Reading an antibody interface on a plant COX assembly protein

A phenylalanine stands out on this target, amid a hydrophobic patch bordered by charged and polar side chains. The target is the COX assembly mitochondrial protein from flowering plants (Mesangiospermae), and the binder is an antibody Fv.

Target sequence: MCAEIIEEFQKCHLDHPIAKFFGECTELKIKLDRCFRQEKAVKRKANFEQSKKLKERLLAMRKETAETES

Starting binder: VH: QVQLQESGPGLVKPSETLSVTCTVSGGSDDFFSQYYGWIRQPPGKGLEWIGSIYMAVITDYNPSLKSRVTISVDTSKNQFSLKLSSVTAADTAVYYCARLTVKYDDDDKKDVALAYGHWGQGTLVTVSS VL: DIQMTQSPSTLSASVGDSVTITCRASQSVDNALAWYQQKPGKAPKLLIYKASILQSGVPSRFSGSGSGTEFTLTISSLQPDDFATYYCQQNYDFPLTFGQGTKLEIK

This is the structural model for those sequences.
Amino acid sequence: MCAEIIEEFQKCHLDHPIAKFFGECTELKIKLDRCFRQEKAVKRKANFEQSKKLKERLLAMRKETAETES
Amino acid sequence: QVQLQESGPGLVKPSETLSVTCTVSGGSDDFFSQYYGWIRQPPGKGLEWIGSIYMAVITDYNPSLKSRVTISVDTSKNQFSLKLSSVTAADTAVYYCARLTVKYDDDDKKDVALAYGHWGQGTLVTVSS
Amino acid sequence: DIQMTQSPSTLSASVGDSVTITCRASQSVDNALAWYQQKPGKAPKLLIYKASILQSGVPSRFSGSGSGTEFTLTISSLQPDDFATYYCQQNYDFPLTFGQGTKLEIK
Repeated sequence: MCAEIIEEFQKCHLDHPIAKFFGECTELKIKLDRCFRQEKAVKRKANFEQSKKLKERLLAMRKETAETES
Repeated sequence: QVQLQESGPGLVKPSETLSVTCTVSGGSDDFFSQYYGWIRQPPGKGLEWIGSIYMAVITDYNPSLKSRVTISVDTSKNQFSLKLSSVTAADTAVYYCARLTVKYDDDDKKDVALAYGHWGQGTLVTVSS
Repeated sequence: DIQMTQSPSTLSASVGDSVTITCRASQSVDNALAWYQQKPGKAPKLLIYKASILQSGVPSRFSGSGSGTEFTLTISSLQPDDFATYYCQQNYDFPLTFGQGTKLEIK
């Protein structure tokens, strides 16, 4: 998802010492930070939906077990 | 109010791999957008920078250790880890994790690295048979 | 590699004295210089960054100056809490390097 931005940022780091790296690579850092935040939001949504589906399956299994045993 | 805490085995046999994990808590949701580092201090001696990881993707290592050191991150657990292979008694030290403060400088219109403003308490790792 | 050399290695002083610790870089680090205080069994504590800027919560009796290759940490009116080891550190270029430390002892 962020692979091309990561590669560009890494190349920028190699071309500059630490003091200049932060200054010369600031635009790439901002772009990468935005990409990471977008990726994290997608993961949170996917994990929430998966957890919601798991809870629904567990509730359905408990209901089926109770109805069968009574 | 960011807090860092080191964890790992306190005793490692010679020739094996030393492993320490830093857990970061109390901060915002921007864990992997930060500049973290490892620093060690042999008993009674000075501080030695081991390496760092920035934005989860930039690693830099001390050339004296580069062939033996790896820093990695687990963003799902807010953790970053140090592995140092082929250890000897010379690697006995207190191992610190720390976060380098980076601040936007309005005068220069760019980020500037400042200093290690947040440190863990350190963990002693002893290399002994 | 940028070598950082502190002097003196050990400094004896009394409460109320003013002391100066010097840090010399083997090449210019501009103002990318920090000072740390460390007490036995504790992690280093940041005192000063960017050569002269006092970290939040650090007493004003601590001050830093210098640029390029020569830097000083001055502690005026020493308090009992100030007897510790002090380190300088450059963050201008990799590898990041520390001075060897200056132990400030009570006379």

All structures and effects described here come from computation, and none from experiment. Binder residues carry H: for the heavy chain or L: for the light chain, while residues without a prefix belong to the target. Numbering is sequential along each chain and follows no antibody scheme. Each step makes several substitutions in the parent sequence, the best design so far.

Is H:Y35F/H:Y54R/L:F94L predicted to bind better or worse than the starting design? H:Y35 in CDR-H1 rests against I18 and F22, H:Y54 in CDR-H2 lies among F9, F21, F22 and K29, and L:F94 in CDR-L3 meets I18. The prediction is worse, and no reliable bound structure emerges. One plausible cost is putting arginine's positive charge among phenylalanines and beside K29.

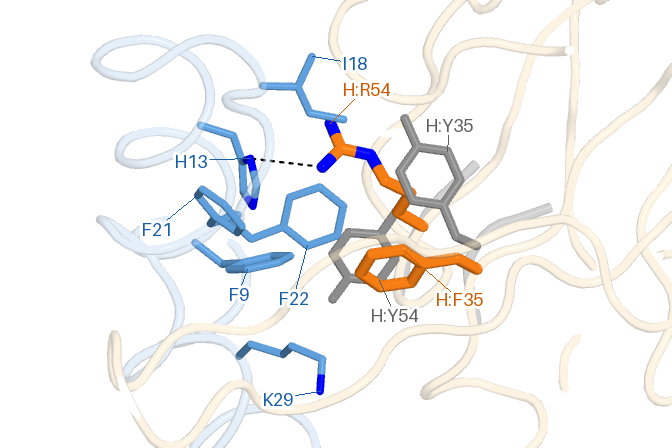
H:Y54R and H:Y35F near F9, I18, F21, F22 and K29, with old side chains gray, new ones orange and target residues blue. Here and below, any dashes link polar atoms that lie close in one sampled model; the discussion ignores those that don't recur across predictions.

How does H:Y35H/H:V57T/H:D111T/L:Y92D affect recognition? H:Y35 covers I18 and F22, while H:V57 touches I6 and F9 and has a backbone hydrogen bond with Q10. H:D111 in CDR-H3 meets F22 and forms a salt bridge with K29, and L:Y92 leans on A19. Predicted recognition suffers. The binder's placement is uncertain, but making hydrophobic contacts more polar probably hurts, as may removing the salt bridge.

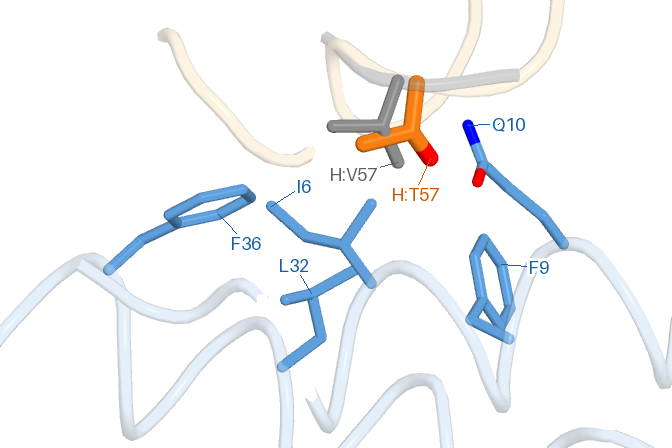
H:V57T beside I6, F9, Q10, L32 and F36.

Is modelled binding stronger or weaker with H:S33K/H:Y54K/H:I58Q/L:Y92F? H:S33 hydrogen-bonds to D33, H:Y54 sits in the phenylalanine cluster, H:I58 lies against F9, Q10 and H13, and L:Y92 touches A19. It is predicted to be weaker. With no dependable structure, we can only infer that lysine and glutamine make poor partners for the surface around F9.

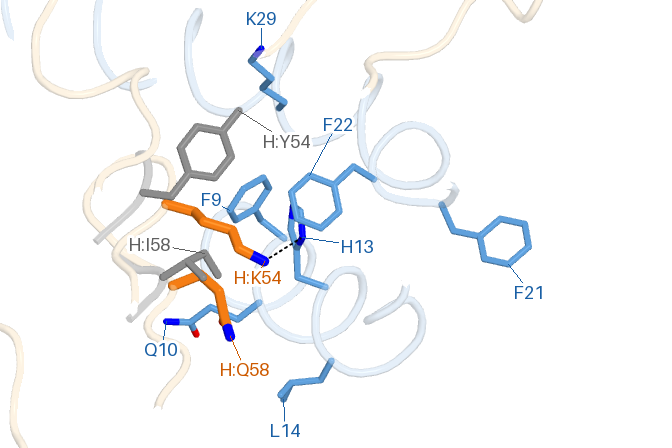
H:Y54K and H:I58Q among F9, Q10, H13, F21, F22 and K29.

Is binding expected to drop with H:Y54D/H:I58K/L:D93A? The same CDR-H2 residues over F9 change again, along with L:D93, which only grazes I18. Yes, computed binding drops, and the starting design remains the parent sequence. The new contacts are unclear. Both charges have now fared badly at H:54, suggesting that the trouble is losing the ring or burying a polar group.

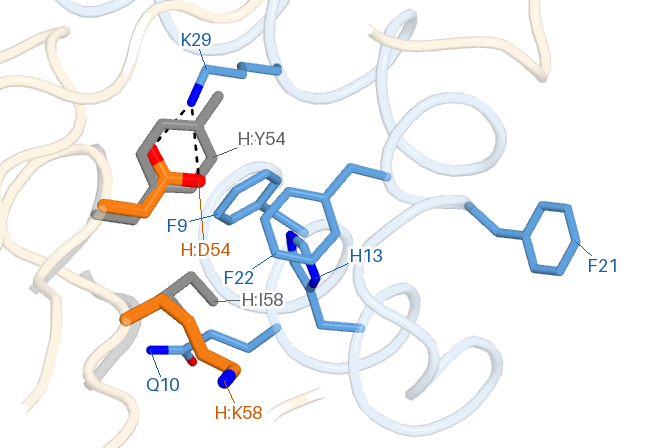
H:Y54D and H:I58K near F9, Q10, H13, F21, F22 and K29.

Does H:K109P/H:L114P/L:Y92F/L:F94L raise, lower or preserve computed binding? The two CDR-H3 residues have no lasting target contact, while L:Y92 touches A19 and L:F94 touches I18. It raises predicted binding, and this variant becomes the parent sequence.

L:F92 now rests on P17 and A19, its backbone hydrogen-bonded to those of I18 and A19, and L:L94 still meets I18. The prolines merely brush the target. Elsewhere, H:L100 gains contact with F22 as H:D111 loses it, and L:D30 forms a salt bridge with K20. Proline restricts the backbone and may steady CDR-H3 while CDR-L3 settles closer, but no substitution can be credited alone.

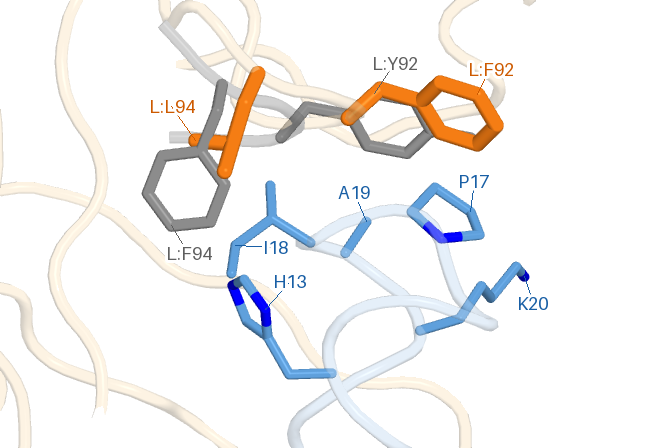
L:Y92F and L:F94L beside H13, P17, I18, A19 and K20.

Is it true that H:Y54N/H:V112H/L:N91D weakens modelled binding? H:Y54 occupies the aromatic cluster, H:V112 presses on F22, and L:N91 skims I18 and A19. True, predicted binding is far weaker, with no convincing placement on the target. Polar replacements likely deprive F22 of its nonpolar cover.

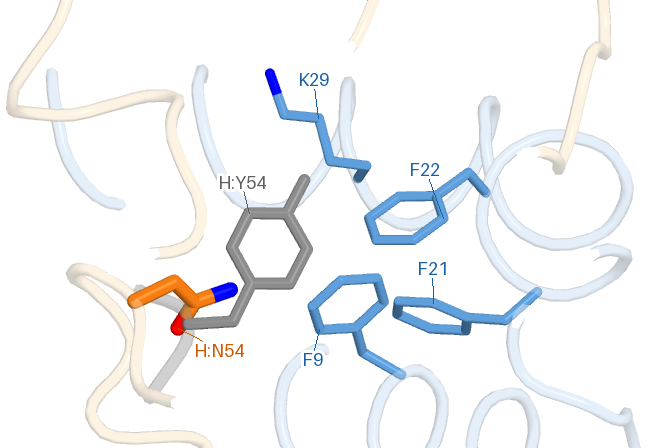
H:Y54N, overlaid on the parent's pose, with F9, F21, F22 and K29.

Is H:F32Y/H:S33R/H:Y35K predicted to bind better or worse than the parent sequence? All three lie in CDR-H1, where H:F32 meets F36, H:S33 bonds to D33, and H:Y35 covers I18 and F22. It is expected to bind far worse. No trustworthy structure shows why, but lysine seems ill suited to I18 and F22, and arginine may be too bulky for serine's place despite the nearby acid.

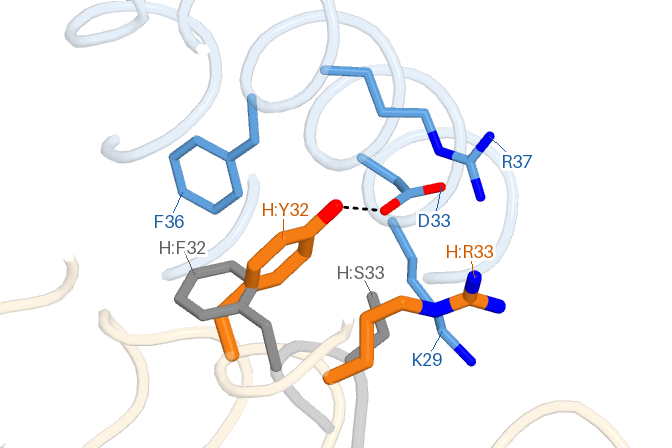
H:F32Y and H:S33R facing K29, D33, F36 and R37.

What happens to recognition with H:F32L/H:Y35I/L:N91Q/L:F92Y? The heavy-chain rings contact F36, I18 and F22, L:N91 is peripheral, and L:F92 lies along P17 to A19. Modelled recognition suffers greatly, and the bound arrangement is unresolved. Aliphatic side chains may be unable to replace the broad faces of the CDR-H1 rings.

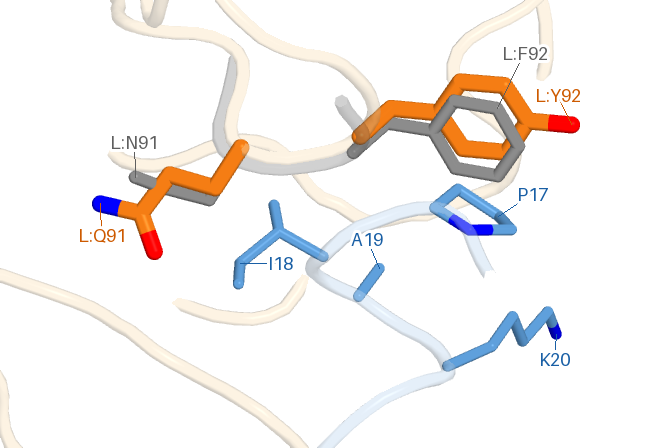
L:F92Y and L:N91Q, overlaid on the parent's pose, with P17, I18, A19 and K20.

Which word fits the computed binding of H:Y35F/H:V57L/H:L100Q, stronger or weaker? H:Y35 touches I18 and F22, H:V57 engages I6, F9 and Q10, and H:L100 meets F22. Weaker is the prediction. H:L57 keeps I6 but loses F9 and the backbone bond with Q10, H:F35 trades I18 for K29, and H:Q100 still reaches F22. Since H:Y54 also changes partners and H:I58 leaves F21, the longer leucine may displace CDR-H2.

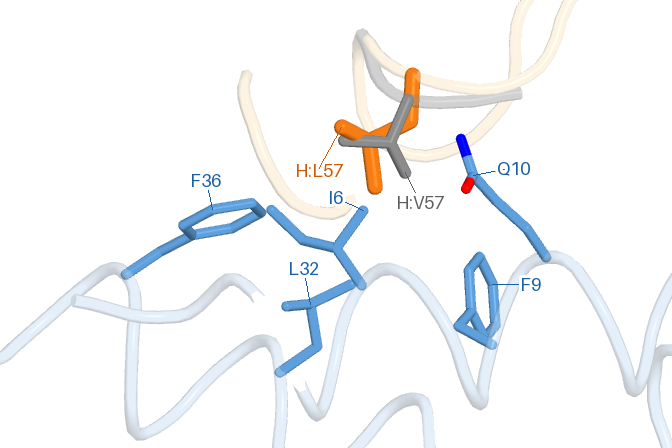
H:V57L beside I6, F9, Q10, L32 and F36.

Is binding expected to fall with H:M55H/H:I58F/H:V102M/L:N91L? H:M55 reaches F9, K29, L32, D33 and F36, and H:I58 covers F9, H13 and F21. H:V102 meets F22, while L:N91 grazes I18 and A19. Yes, predicted binding falls. H:H55 hydrogen-bonds to D33 but gives up F9 and K29, H:F58 rests only on Q10, and H:Y54 loses F21 and F22. The other two substitutions keep their contacts, so the new rings may be crowding CDR-H2 away from the aromatic patch.

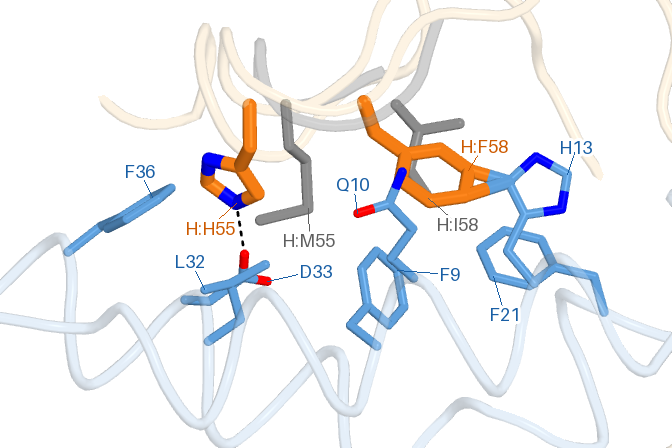
H:M55H and H:I58F with F9, Q10, H13, F21, L32, D33 and F36.

Is predicted binding raised, lowered or preserved by H:Y35A/H:V102G/L:L94F? H:Y35 and H:V102 both touch F22, and H:Y35 shares I18 with L:L94. Computed binding is sharply lowered. The contacts cannot be read reliably, but alanine and glycine would probably leave gaps around F22.

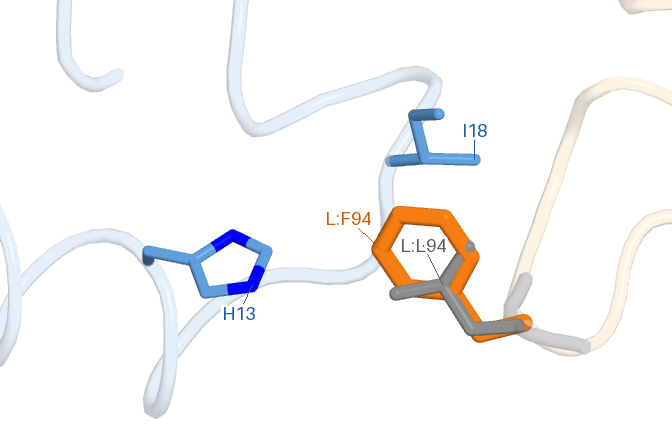
L:L94F next to H13 and I18.

Is it true that H:F32Y/H:V112I/L:D30K is expected to make a weaker binder? H:F32 lies on F36, H:V112 lies on F22, and L:D30 in CDR-L1 pairs with K20. True, according to the prediction. Both heavy-chain replacements keep their partners, whereas L:K30 has no persistent contact. Turning a salt bridge into a pair of like charges is the likeliest cost.

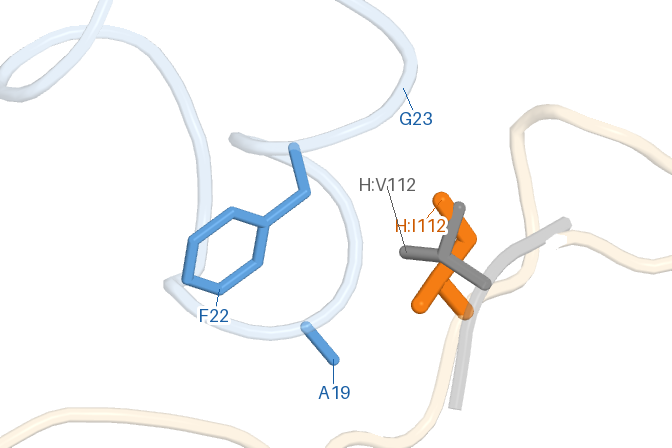
H:V112I beside A19, F22 and G23.

Would H:F32W/H:I58L/L:N91L be expected to bind better or worse? H:F32 contacts F36, H:I58 contacts F9, H13 and F21, and L:N91 skims I18 and A19. Neither, as predicted binding is about the same, so the parent sequence stays. H:W32 extends to R37 and H:L58 adds Q10, each keeping its old partners. H:D60 gains packing against H13, while H:K110 slips off G23. These positions seem to tolerate substitutions that preserve hydrophobic contact.

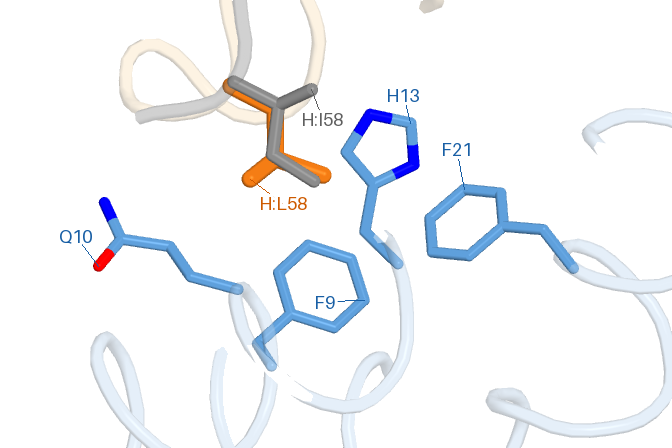
H:I58L against F9, Q10, H13 and F21.

How does recognition respond to H:K110R/H:A115K/L:F92Y/L:L94Y? H:K110 touches G23 and forms a salt bridge with E24, H:A115 has no regular partner, and the light-chain pair lines P17 to A19. Recognition is predicted to suffer. The tyrosines retain the light-chain contacts and L:Y94 adds H13, while H:K115 stays unengaged. However, H:R110 loses the E24 bridge, H:Y35 leaves I18, and H:M55 leaves D33. These losses may explain the decline, and conserving a charge evidently need not conserve its pairing.

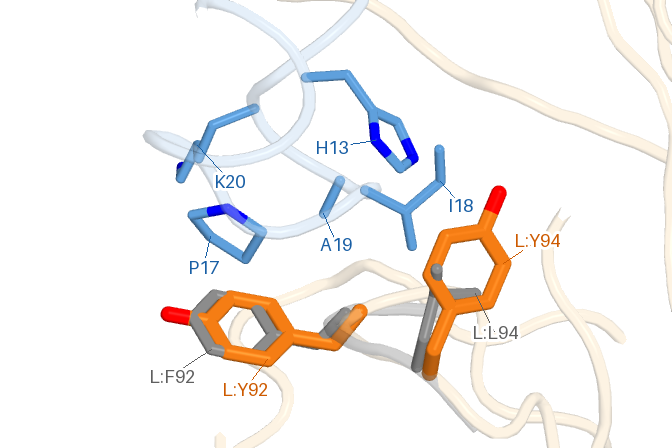
L:F92Y and L:L94Y along H13, P17, I18, A19 and K20.

Is H:M55N/H:A115S/L:N91L modelled as a stronger or weaker binder? H:M55 lies between F9 and the helix carrying K29, L32, D33 and F36, while H:A115 and L:N91 make little or no contact. It is predicted to be far stronger, and it becomes the parent sequence.

H:N55 stays against F9 and L32 while hydrogen-bonding to K29 and D33. H:S33 gains a backbone hydrogen bond with K29 and packs against D33, H:Y35 trades I18 for K29, and H:Y54 lets go of F9 and K29. A short amide appears to suit this boundary between nonpolar and charged surfaces. H:S115 and L:L91 remain marginal, making asparagine the likely contributor, although it is not tested alone.

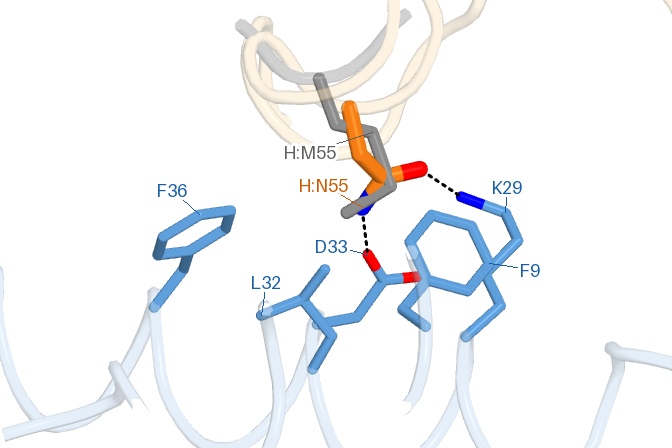
H:M55N among F9, K29, L32, D33 and F36.

Is binding predicted to drop with H:Y35D/H:N55Q/H:K110N/L:F92M? H:Y35 now rests on F22 and K29, H:N55 bonds to K29 and D33, H:K110 pairs with E24, and L:F92 holds A19. Yes, modelled binding drops steeply. H:D35 gains a salt bridge with K29 but abandons F22, and H:Q55 bonds to K29 but not D33. The E24 bridge disappears, and L:M92 keeps only its backbone bond. H:S33 and H:V57 also lose their backbone hydrogen bonds, so the new ion pair apparently cannot repay the wider disruption.

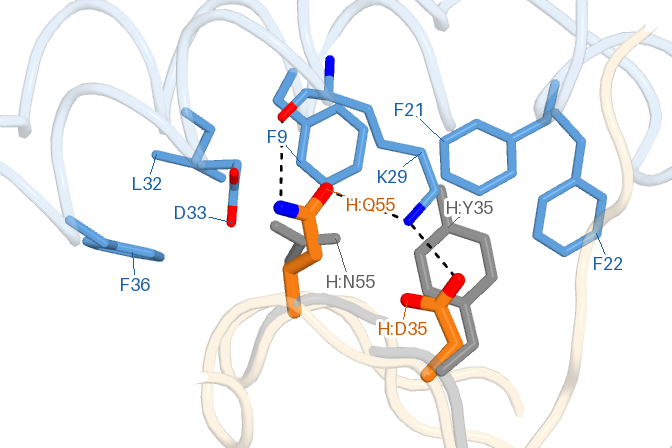
H:N55Q and H:Y35D with F9, F21, F22, K29, L32 and D33.

Does H:N55Q/H:K110G/L:F92Y/L:L94I raise, lower or preserve computed binding? H:N55 links K29 and D33, H:K110 pairs with E24, and L:F92 and L:L94 meet A19 and I18 respectively. It lowers predicted binding. The light-chain contacts survive, but H:Q55 sits against F9, K29 and L32 without hydrogen bonds, and glycine cannot pair with E24. Glutamine misses D33 in both variants carrying it, perhaps because it is too long, though both also lack H:K110.

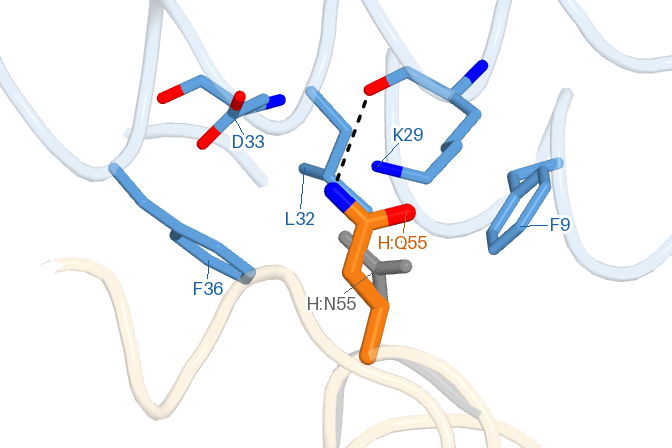
H:N55Q beside F9, K29, L32, D33 and F36.

The best design overall carries H:M55N/H:K109P/H:L114P/H:A115S/L:N91L/L:Y92F/L:F94L. It is predicted to bind far better than the start, with moderate confidence in its modelled interface.

Final sequence: VH: QVQLQESGPGLVKPSETLSVTCTVSGGSDDFFSQYYGWIRQPPGKGLEWIGSIYNAVITDYNPSLKSRVTISVDTSKNQFSLKLSSVTAADTAVYYCARLTVKYDDDDPKDVAPSYGHWGQGTLVTVSS VL: DIQMTQSPSTLSASVGDSVTITCRASQSVDNALAWYQQKPGKAPKLLIYKASILQSGVPSRFSGSGSGTEFTLTISSLQPDDFATYYCQQLFDLPLTFGQGTKLEIK

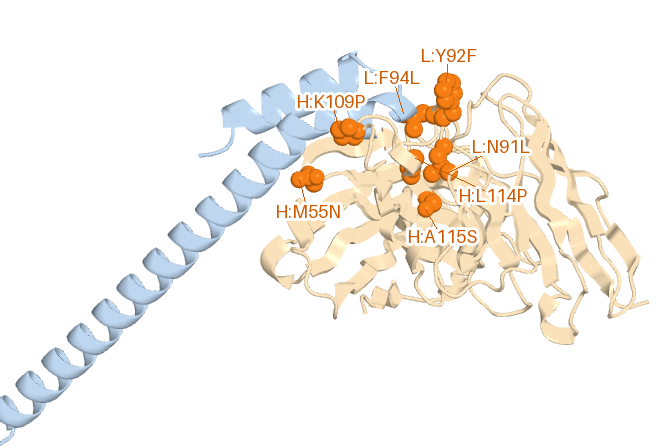
The whole final complex, with the target pale blue, the binder pale orange and side chains that differ from the start as orange spheres.

What, then, does this target want? The predictions favor aromatic and aliphatic cover for its hydrophobic patch. F22 is surrounded by H:Y35, H:Y54, H:L100, H:V102, H:V112 and H:P114, while H:V57 and H:I58 fit against F9, with leucine apparently tolerated at H:58. An aromatic ring at H:32 suits F36, and L:F92 and L:L94 cover A19 and I18.

At the rim, the predictions favor precisely placed polar groups: a small H:S33 and a short H:N55 beside K29 and D33, H:D60 at H13, and H:K110 opposite E24. Because substitutions always come in groups here, the cautions are inferences. The computed results argue against replacing H:Y35 or H:Y54, opening gaps or burying charge around F22, putting rings at H:55 and H:58, lengthening H:N55 or H:V57, and placing a positive charge at L:30 near K20.